User: The target is a bacterial HicA family toxin of a type II toxin-antitoxin system.

Target sequence: MSKGLPALRARELVRILEKAGFVAWRQKGSHLTMYRASDRRALTVPVHFRKTIPKGTLHAIIKQAGFTSEQFAELMED

Starting nanobody, numbered sequentially: QVQLQESGGGLVQAGGSLRLSCAASGNTVSTYSNGWYRQAPGKEREFVAAITRSGIPQYADSVKGRFTISRDNAKNTVYLQMNSLKPEDTAVYYCASSSFRYWGQGTQVTVSS

A model of the two together, with the target as the first chain:
Amino acid sequence: MSKGLPALRARELVRILEKAGFVAWRQKGSHLTMYRASDRRALTVPVHFRKTIPKGTLHAIIKQAGFTSEQFAELMED
Amino acid sequence: QVQLQESGGGLVQAGGSLRLSCAASGNTVSTYSNGWYRQAPGKEREFVAAITRSGIPQYADSVKGRFTISRDNAKNTVYLQMNSLKPEDTAVYYCASSSFRYWGQGTQVTVSS
């Protein structure tokens, strides 16, 4: 469990995922599917307007994206 | 505050070419990922092509080899070059920025057989 994960809104996480090469594929309701062709990885982000993503969900998405803790921290800084 | 305006659609015969443009204002196209999506009558909007912030293109399988996405940072514009058009490509084409945060109004592409 990654204690100290930041509170992120969906838009902020989507920006991090875009830096890592994910692109928007489709959106169904409040769920945005993003895809990265380089490793054929898909993931879904809950995109609720102005709400922070629950930290458990954030942790799951970070793991699904294949980020190490160091990679995620570096992407947030940029 | 970001505005996207598509242009370049029209009527073209099968096998022909069109170039769509998505002019952005209020933000810089290099700051976000940008993509093209299309919707035919009675169908859901579907992914066509996207360009990552770093400039790496990605395409739907149905258009790969025929369409080319590009970005001109000086003109703050994203392009979709569409070659070897088929009737199945007929749709309203939308550009989007920042993973669907901003959308254009759409431009009609009609490919006649």

Model: All structures and effects here come from computation, not from experiment.

User: Predict which way the nanobody edits Ser33Thr + Phe100Thr + Arg101Ile shift affinity.

Model: Downward; predicted affinity drops sharply. In the starting design, our first reference, Ser33 hydrogen-bonds to target Glu18, Arg101 lies against target Arg11, and Phe100 in CDR3 nestles against target Ala24, Trp25, Arg26, Gln27 and Leu32. The mutant has no reliable pose, so the lost ring is only a suspect.

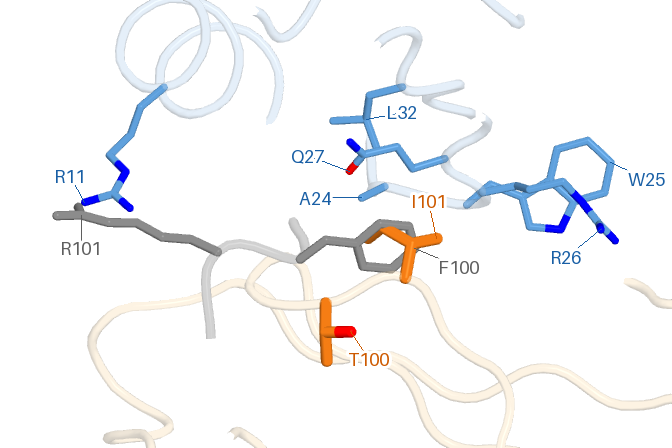
Phe100Thr + Arg101Ile near target Arg11, Trp25 and Leu32, with old side chains gray, new ones orange and target residues blue. These views use one predicted model apiece and draw its polar contacts as dashes; the description keeps to bonds found in a majority of the models.

User: Up, down or flat: how does Thr52Gln affect binding?

Model: Far down, in the prediction. Thr52 in CDR2 rests against target Gly21. Glutamine is longer and more flexible, but the mutant cannot be placed with confidence, and the contacts do not explain the drop.

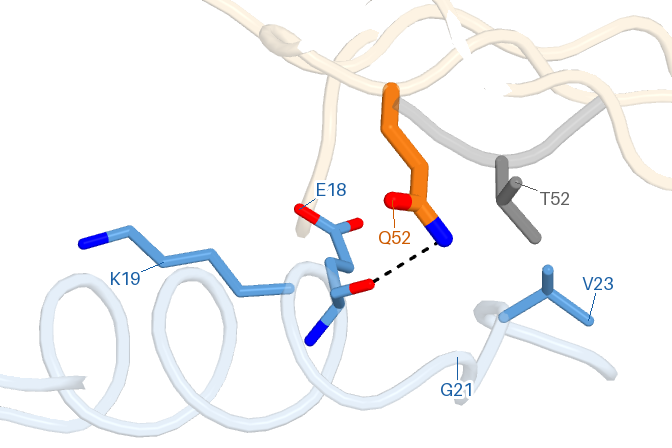
Thr52Gln beside target Gly21 and Val23.

User: In the model, does Ser99Gly + Arg101Glu tighten or loosen the complex?

Model: It tightens the modelled complex and becomes the reference. Arg101 holds a positive charge near target Arg11, whereas Glu101 forms a salt bridge with it and also touches target Phe49. Gly99 gives up serine's side-chain hydrogen bond to target Glu18 but keeps the backbone one. Elsewhere, binder Ser33 gains a backbone bond to Glu18, and binder Gln58 loses its bond to target Ala37. Turning repulsion into attraction probably helps, though neither CDR3 edit is tested alone.

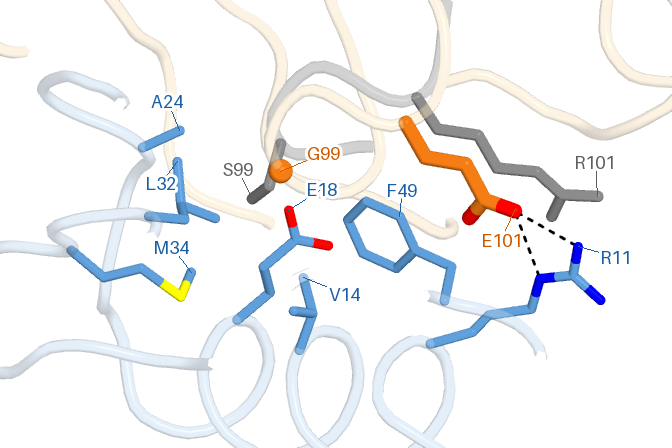
Ser99Gly + Arg101Glu with target Arg11, Glu18 and Phe49.

User: Which way does Tyr32His + Thr52Tyr move affinity?

Model: Steeply downward, as computed. In the reference, Tyr32 in CDR1 hydrogen-bonds to target Arg15, and Thr52 meets target Gly21. No dependable pose emerges for the mutant; histidine may fall short of Arg15, or a ring at 52 may crowd the target.

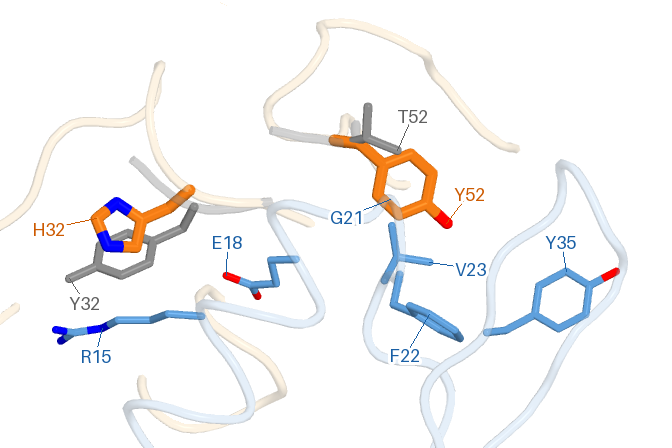
Tyr32His + Thr52Tyr laid onto the earlier design's pose, near target Arg15 and Gly21.

User: Is binding up, down or flat with Ser33Glu + Phe100Val + Tyr102His?

Model: Predicted binding is far down, with no trustworthy pose. Glu33 would bring a negative charge beside target Glu18, and valine would cover less surface than Phe100. Binder Tyr102 only grazes target Arg11 and Arg15, so its replacement may matter less.

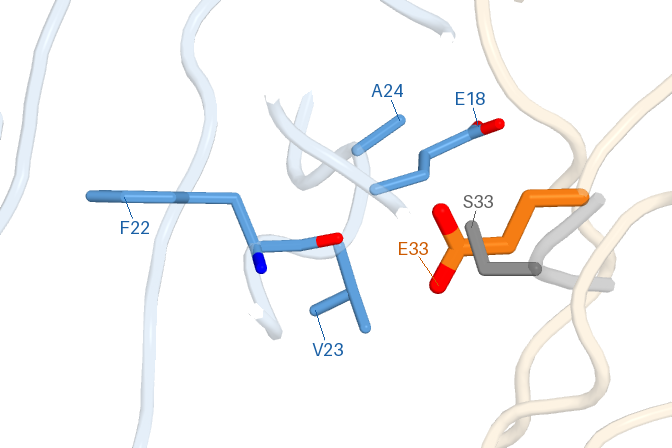
Ser33Glu beside target Glu18 and Val23.

User: Does Ala50Trp + Thr52Ser + Phe100Trp tighten or loosen the complex?

Model: It greatly loosens the modelled complex, leaving its arrangement uncertain. Small Ala50 in CDR2 sits against target Val23, and Phe100 already fits against the target's strands. Tryptophan may be too large at either site, while Ser52 could weaken the contact with target Gly21.

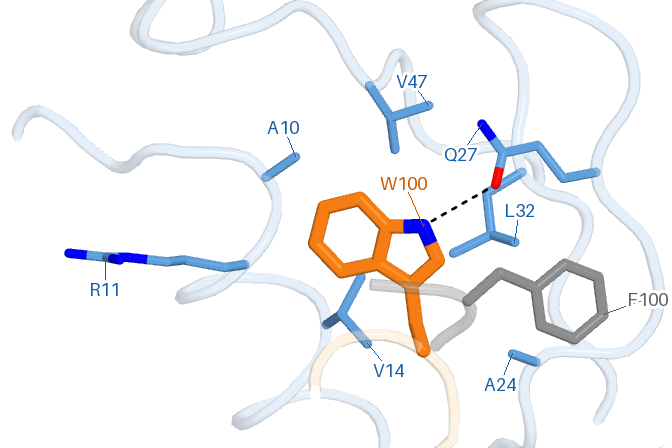
Phe100Trp among target Ala24, Gln27 and Leu32.

User: Predict the affinity shift for Gln58Val + Phe100Ile + Glu101Leu.

Model: Downward; affinity is expected to drop. Val58 keeps contact with target Tyr35 and adds Ala37. Ile100, however, reaches only target Gln27 and Leu32, losing Ala24, Trp25 and Arg26. Leu101 touches target Arg11 without a salt bridge, and binder Ser33 loses its backbone bond to target Glu18. Hydrophobicity alone seems a poor substitute for the ring and the charge.

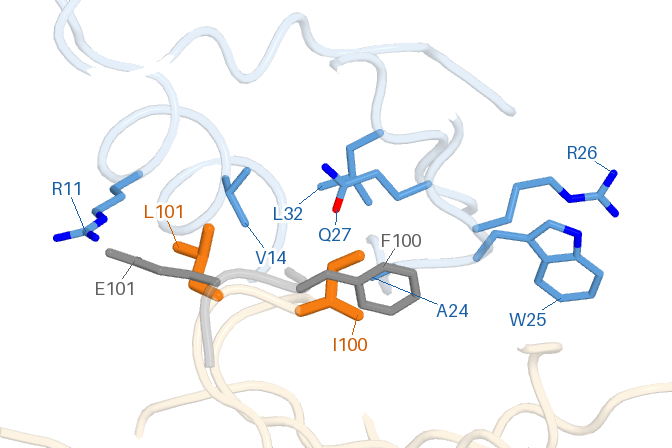
Phe100Ile + Glu101Leu with target Arg11, Trp25, Gln27 and Leu32.

User: Up, down or flat for Thr52Phe + Ser98Lys + Glu101Gln?

Model: Down by a wide margin in the model, which finds no convincing pose. Neutral Gln101 cannot keep the salt bridge to target Arg11. Lys98 would add positive charge near target Arg15, which serine merely brushes, and Phe52 may be too bulky beside target Gly21.

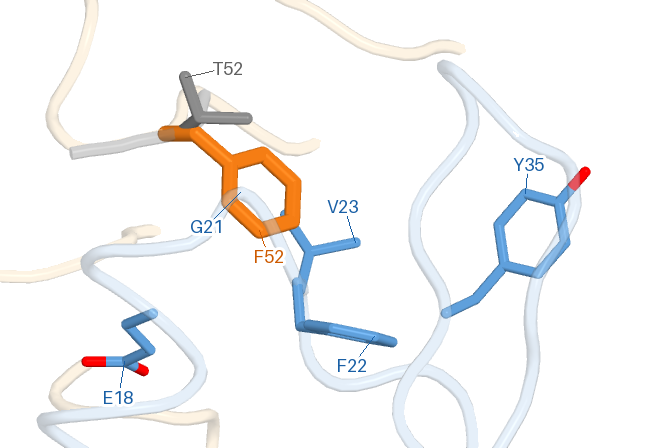
Thr52Phe laid onto the earlier design's pose, near target Gly21, Phe22 and Val23.

User: Is the complex tighter or looser with Gln58Asn?

Model: Neither; modelled binding is about the same, and the reference stays. Gln58 in CDR2 leans on target Tyr35, while the shorter asparagine just skims target Val23 and Ala37. The Tyr35 contact apparently contributes little.

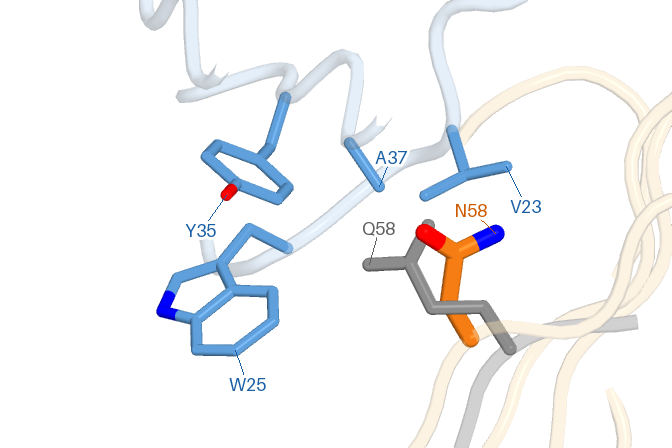
Gln58Asn near target Val23, Tyr35 and Ala37.

User: In which direction does Ser33Phe + Phe100Leu + Glu101Gly shift affinity?

Model: Downward; predicted affinity falls heavily. The edits put a large ring where Ser33 meets target Glu18, remove the ring lying along the target's strands, and delete the charge paired with target Arg11. Any could be responsible, and there is no reliable pose to consult.

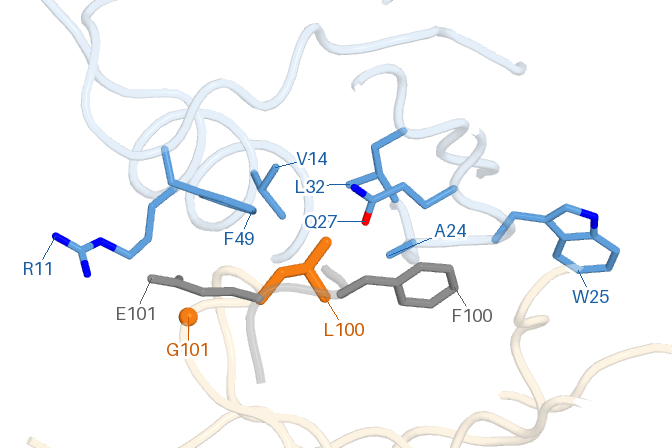
Phe100Leu + Glu101Gly with target Arg11, Trp25 and Phe49.

User: Does Ser33Arg send binding up or down, or leave it flat?

Model: Far down, by prediction. Arginine might seem a natural partner for target Glu18, yet the mutant has no settled placement. Ser33 is close enough to bond to Glu18 through its backbone, so a long side chain probably lacks room.

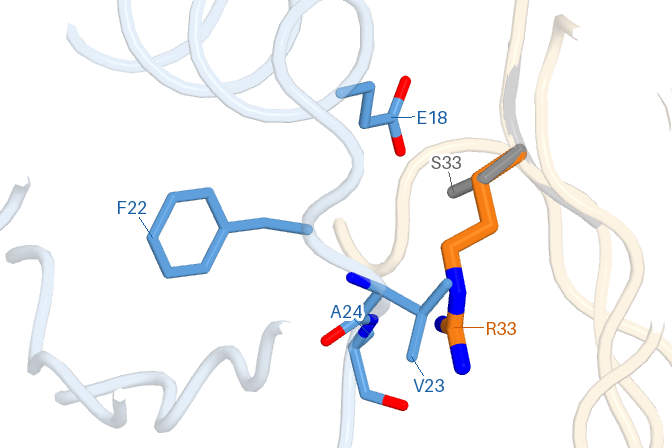
Ser33Arg laid onto the earlier design's pose, beside target Glu18, Phe22 and Val23.

User: Does Ser33Tyr + Phe100Pro tighten or loosen things?

Model: It loosens the computed complex severely, and the new contacts are unclear. Tyr33 may crowd target Glu18, while proline removes Phe100's broad packing surface and could distort CDR3.

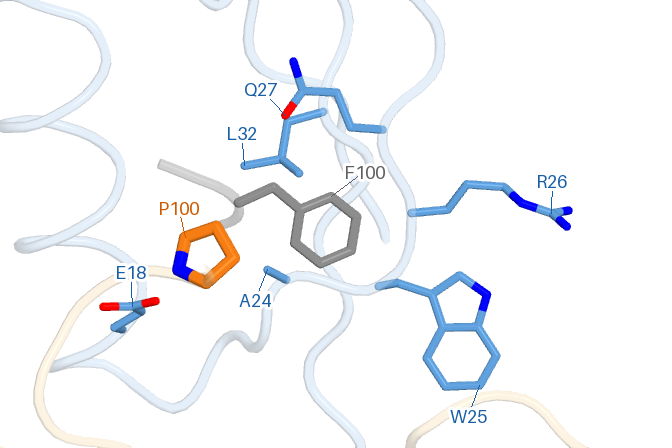
Phe100Pro near target Ala24, Trp25 and Leu32.

User: Predict how Tyr32Arg shifts affinity.

Model: Upward; predicted affinity rises greatly, and this becomes the reference. Tyr32 hydrogen-bonds to target Arg15, whereas Arg32 still lies against that residue and forms a salt bridge with Glu18 on the same target helix. The new charge pair appears to outweigh both the nearby positive charge and the loss of binder Gly99's backbone bond to Glu18.

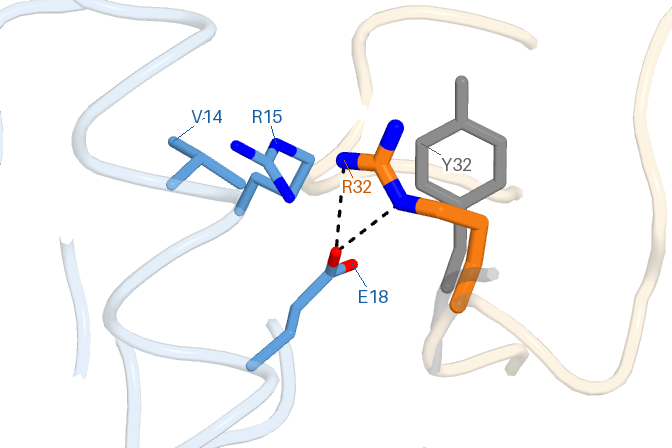
Tyr32Arg with target Val14, Arg15 and Glu18.

User: Up, down or flat with Arg32His + Phe100Tyr?

Model: Sharply down in the prediction, without a credible pose. Histidine, shorter and mostly neutral, is unlikely to preserve the salt bridge to target Glu18. Tyr100 keeps a ring but may bury a hydroxyl near target Leu32. The two effects cannot be separated.

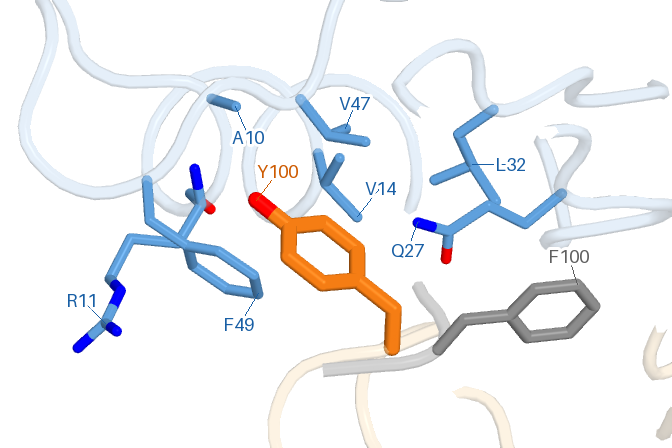
Phe100Tyr among target Val14, Gln27 and Leu32.

User: Tighter or looser with Arg32Asn + Gly99Ser + Phe100Val?

Model: Much looser, as modelled, with the binder's position unresolved. Ser99 restores the starting residue where glycine makes only faint contact. The likelier costs are Arg32's salt bridge to target Glu18 and Phe100's packing along the target's strands.

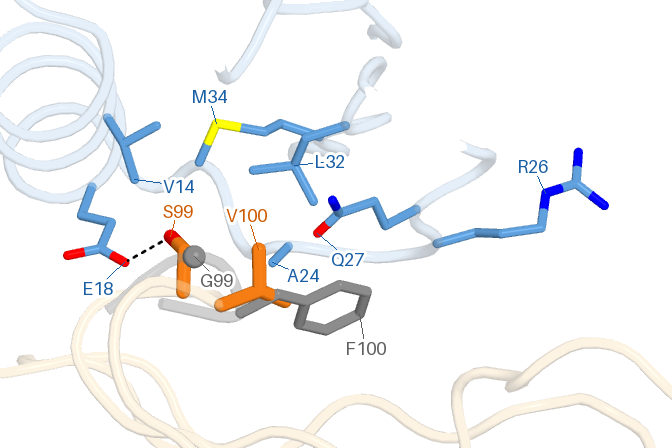
Gly99Ser + Phe100Val near target Glu18, Ala24 and Leu32.

User: Which way does affinity go with Arg53Ile + Phe100Asn + Glu101Arg?

Model: Downward; a large drop is predicted, and no clear pose emerges. Ile53 removes a positive charge near target Lys19. Any benefit is probably swamped by small, polar Asn100 replacing the ring and by Arg101 facing target Arg11 again.

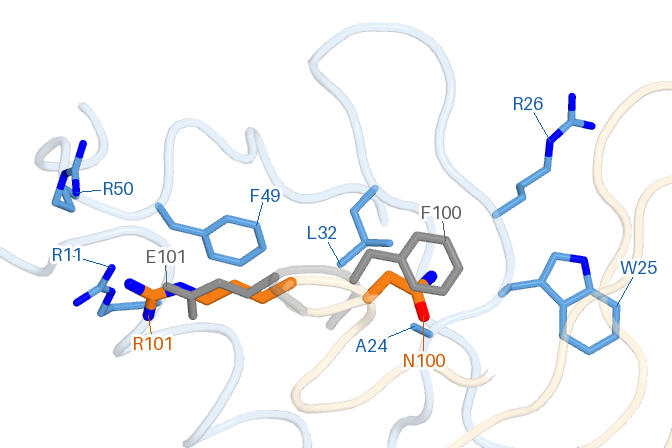
Phe100Asn + Glu101Arg laid onto the earlier design's pose, near target Arg11, Trp25 and Leu32.

User: Up, down or flat for Arg53Asn?

Model: Flat, in the model, so the reference stays. Arg53 in CDR2 rests on target Lys19 despite their like charges, while asparagine hardly reaches it. Binder Ser33 and Thr52 also lose contact with target Val23. Reduced repulsion and lost packing may cancel.

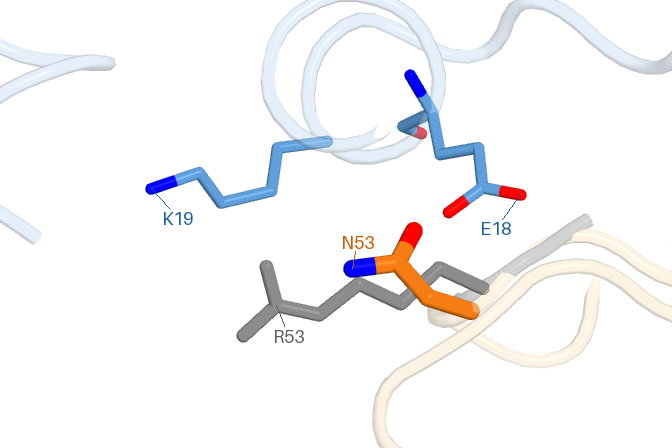
Arg53Asn beside target Glu18 and Lys19.

User: Does Thr52Gln + Arg53Ile + Ser98His tighten or loosen the complex?

Model: It tightens the modelled complex and becomes the reference. Gln52 trades contact with target Val23 for a hydrogen bond to the backbone of target Gly21. Ile53 lies against target Glu18 and Lys19 without repulsion, and His98, like serine, makes only glancing contact. Binder Gly99 regains its backbone bond to Glu18, although binder Arg32 and Ser33 lose some packing and Ser33 loses a hydrogen bond. Thr52Gln alone is strongly unfavorable in the starting design, so its effect seems to depend on the surrounding residues.

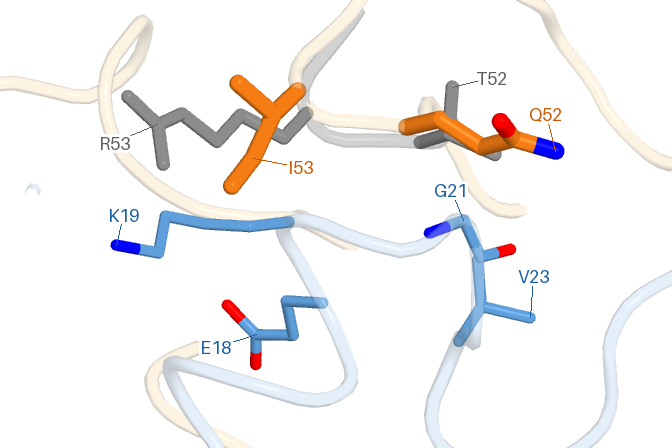
Thr52Gln + Arg53Ile with target Glu18, Lys19 and Gly21.

User: Which design is best overall?

Model: The one carrying Tyr32Arg + Thr52Gln + Arg53Ile + Ser98His + Ser99Gly + Arg101Glu. It is predicted to bind far better than the start, with a confidently modelled interface.

Final sequence: QVQLQESGGGLVQAGGSLRLSCAASGNTVSTRSNGWYRQAPGKEREFVAAIQISGIPQYADSVKGRFTISRDNAKNTVYLQMNSLKPEDTAVYYCASHGFEYWGQGTQVTVSS

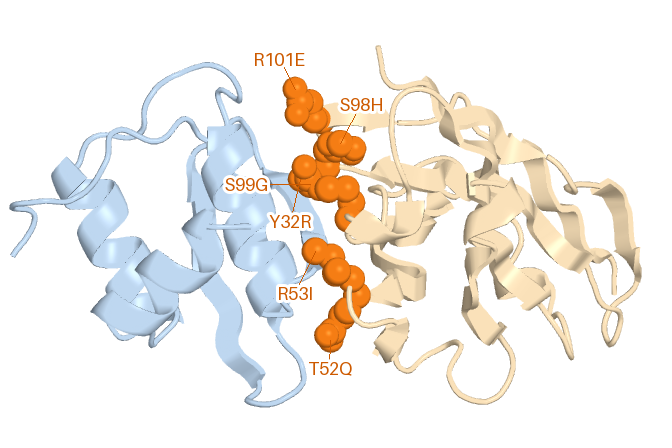
The whole final complex, with the target pale blue, the binder pale orange and side chains that differ from the start as orange spheres.

User: What does this target want from a binder?

Model: The predictions favor complementary charges along the target helix: arginine at binder position 32 for target Glu18, and glutamate at 101 for target Arg11. They favor a small serine at 33 and phenylalanine at 100, spread across the target's strands. Binder Tyr37, Phe47 and Ala50 add contacts with target Ala24, Trp25 and Val23, respectively. Glutamine at 52, isoleucine at 53 and glycine at 99 are supported only in combination.

They argue against bulk at 33, aromatic rings at 52, losing the negative charge at 101 and replacing Phe100, although of these only bulk at 33 is tested by a single edit.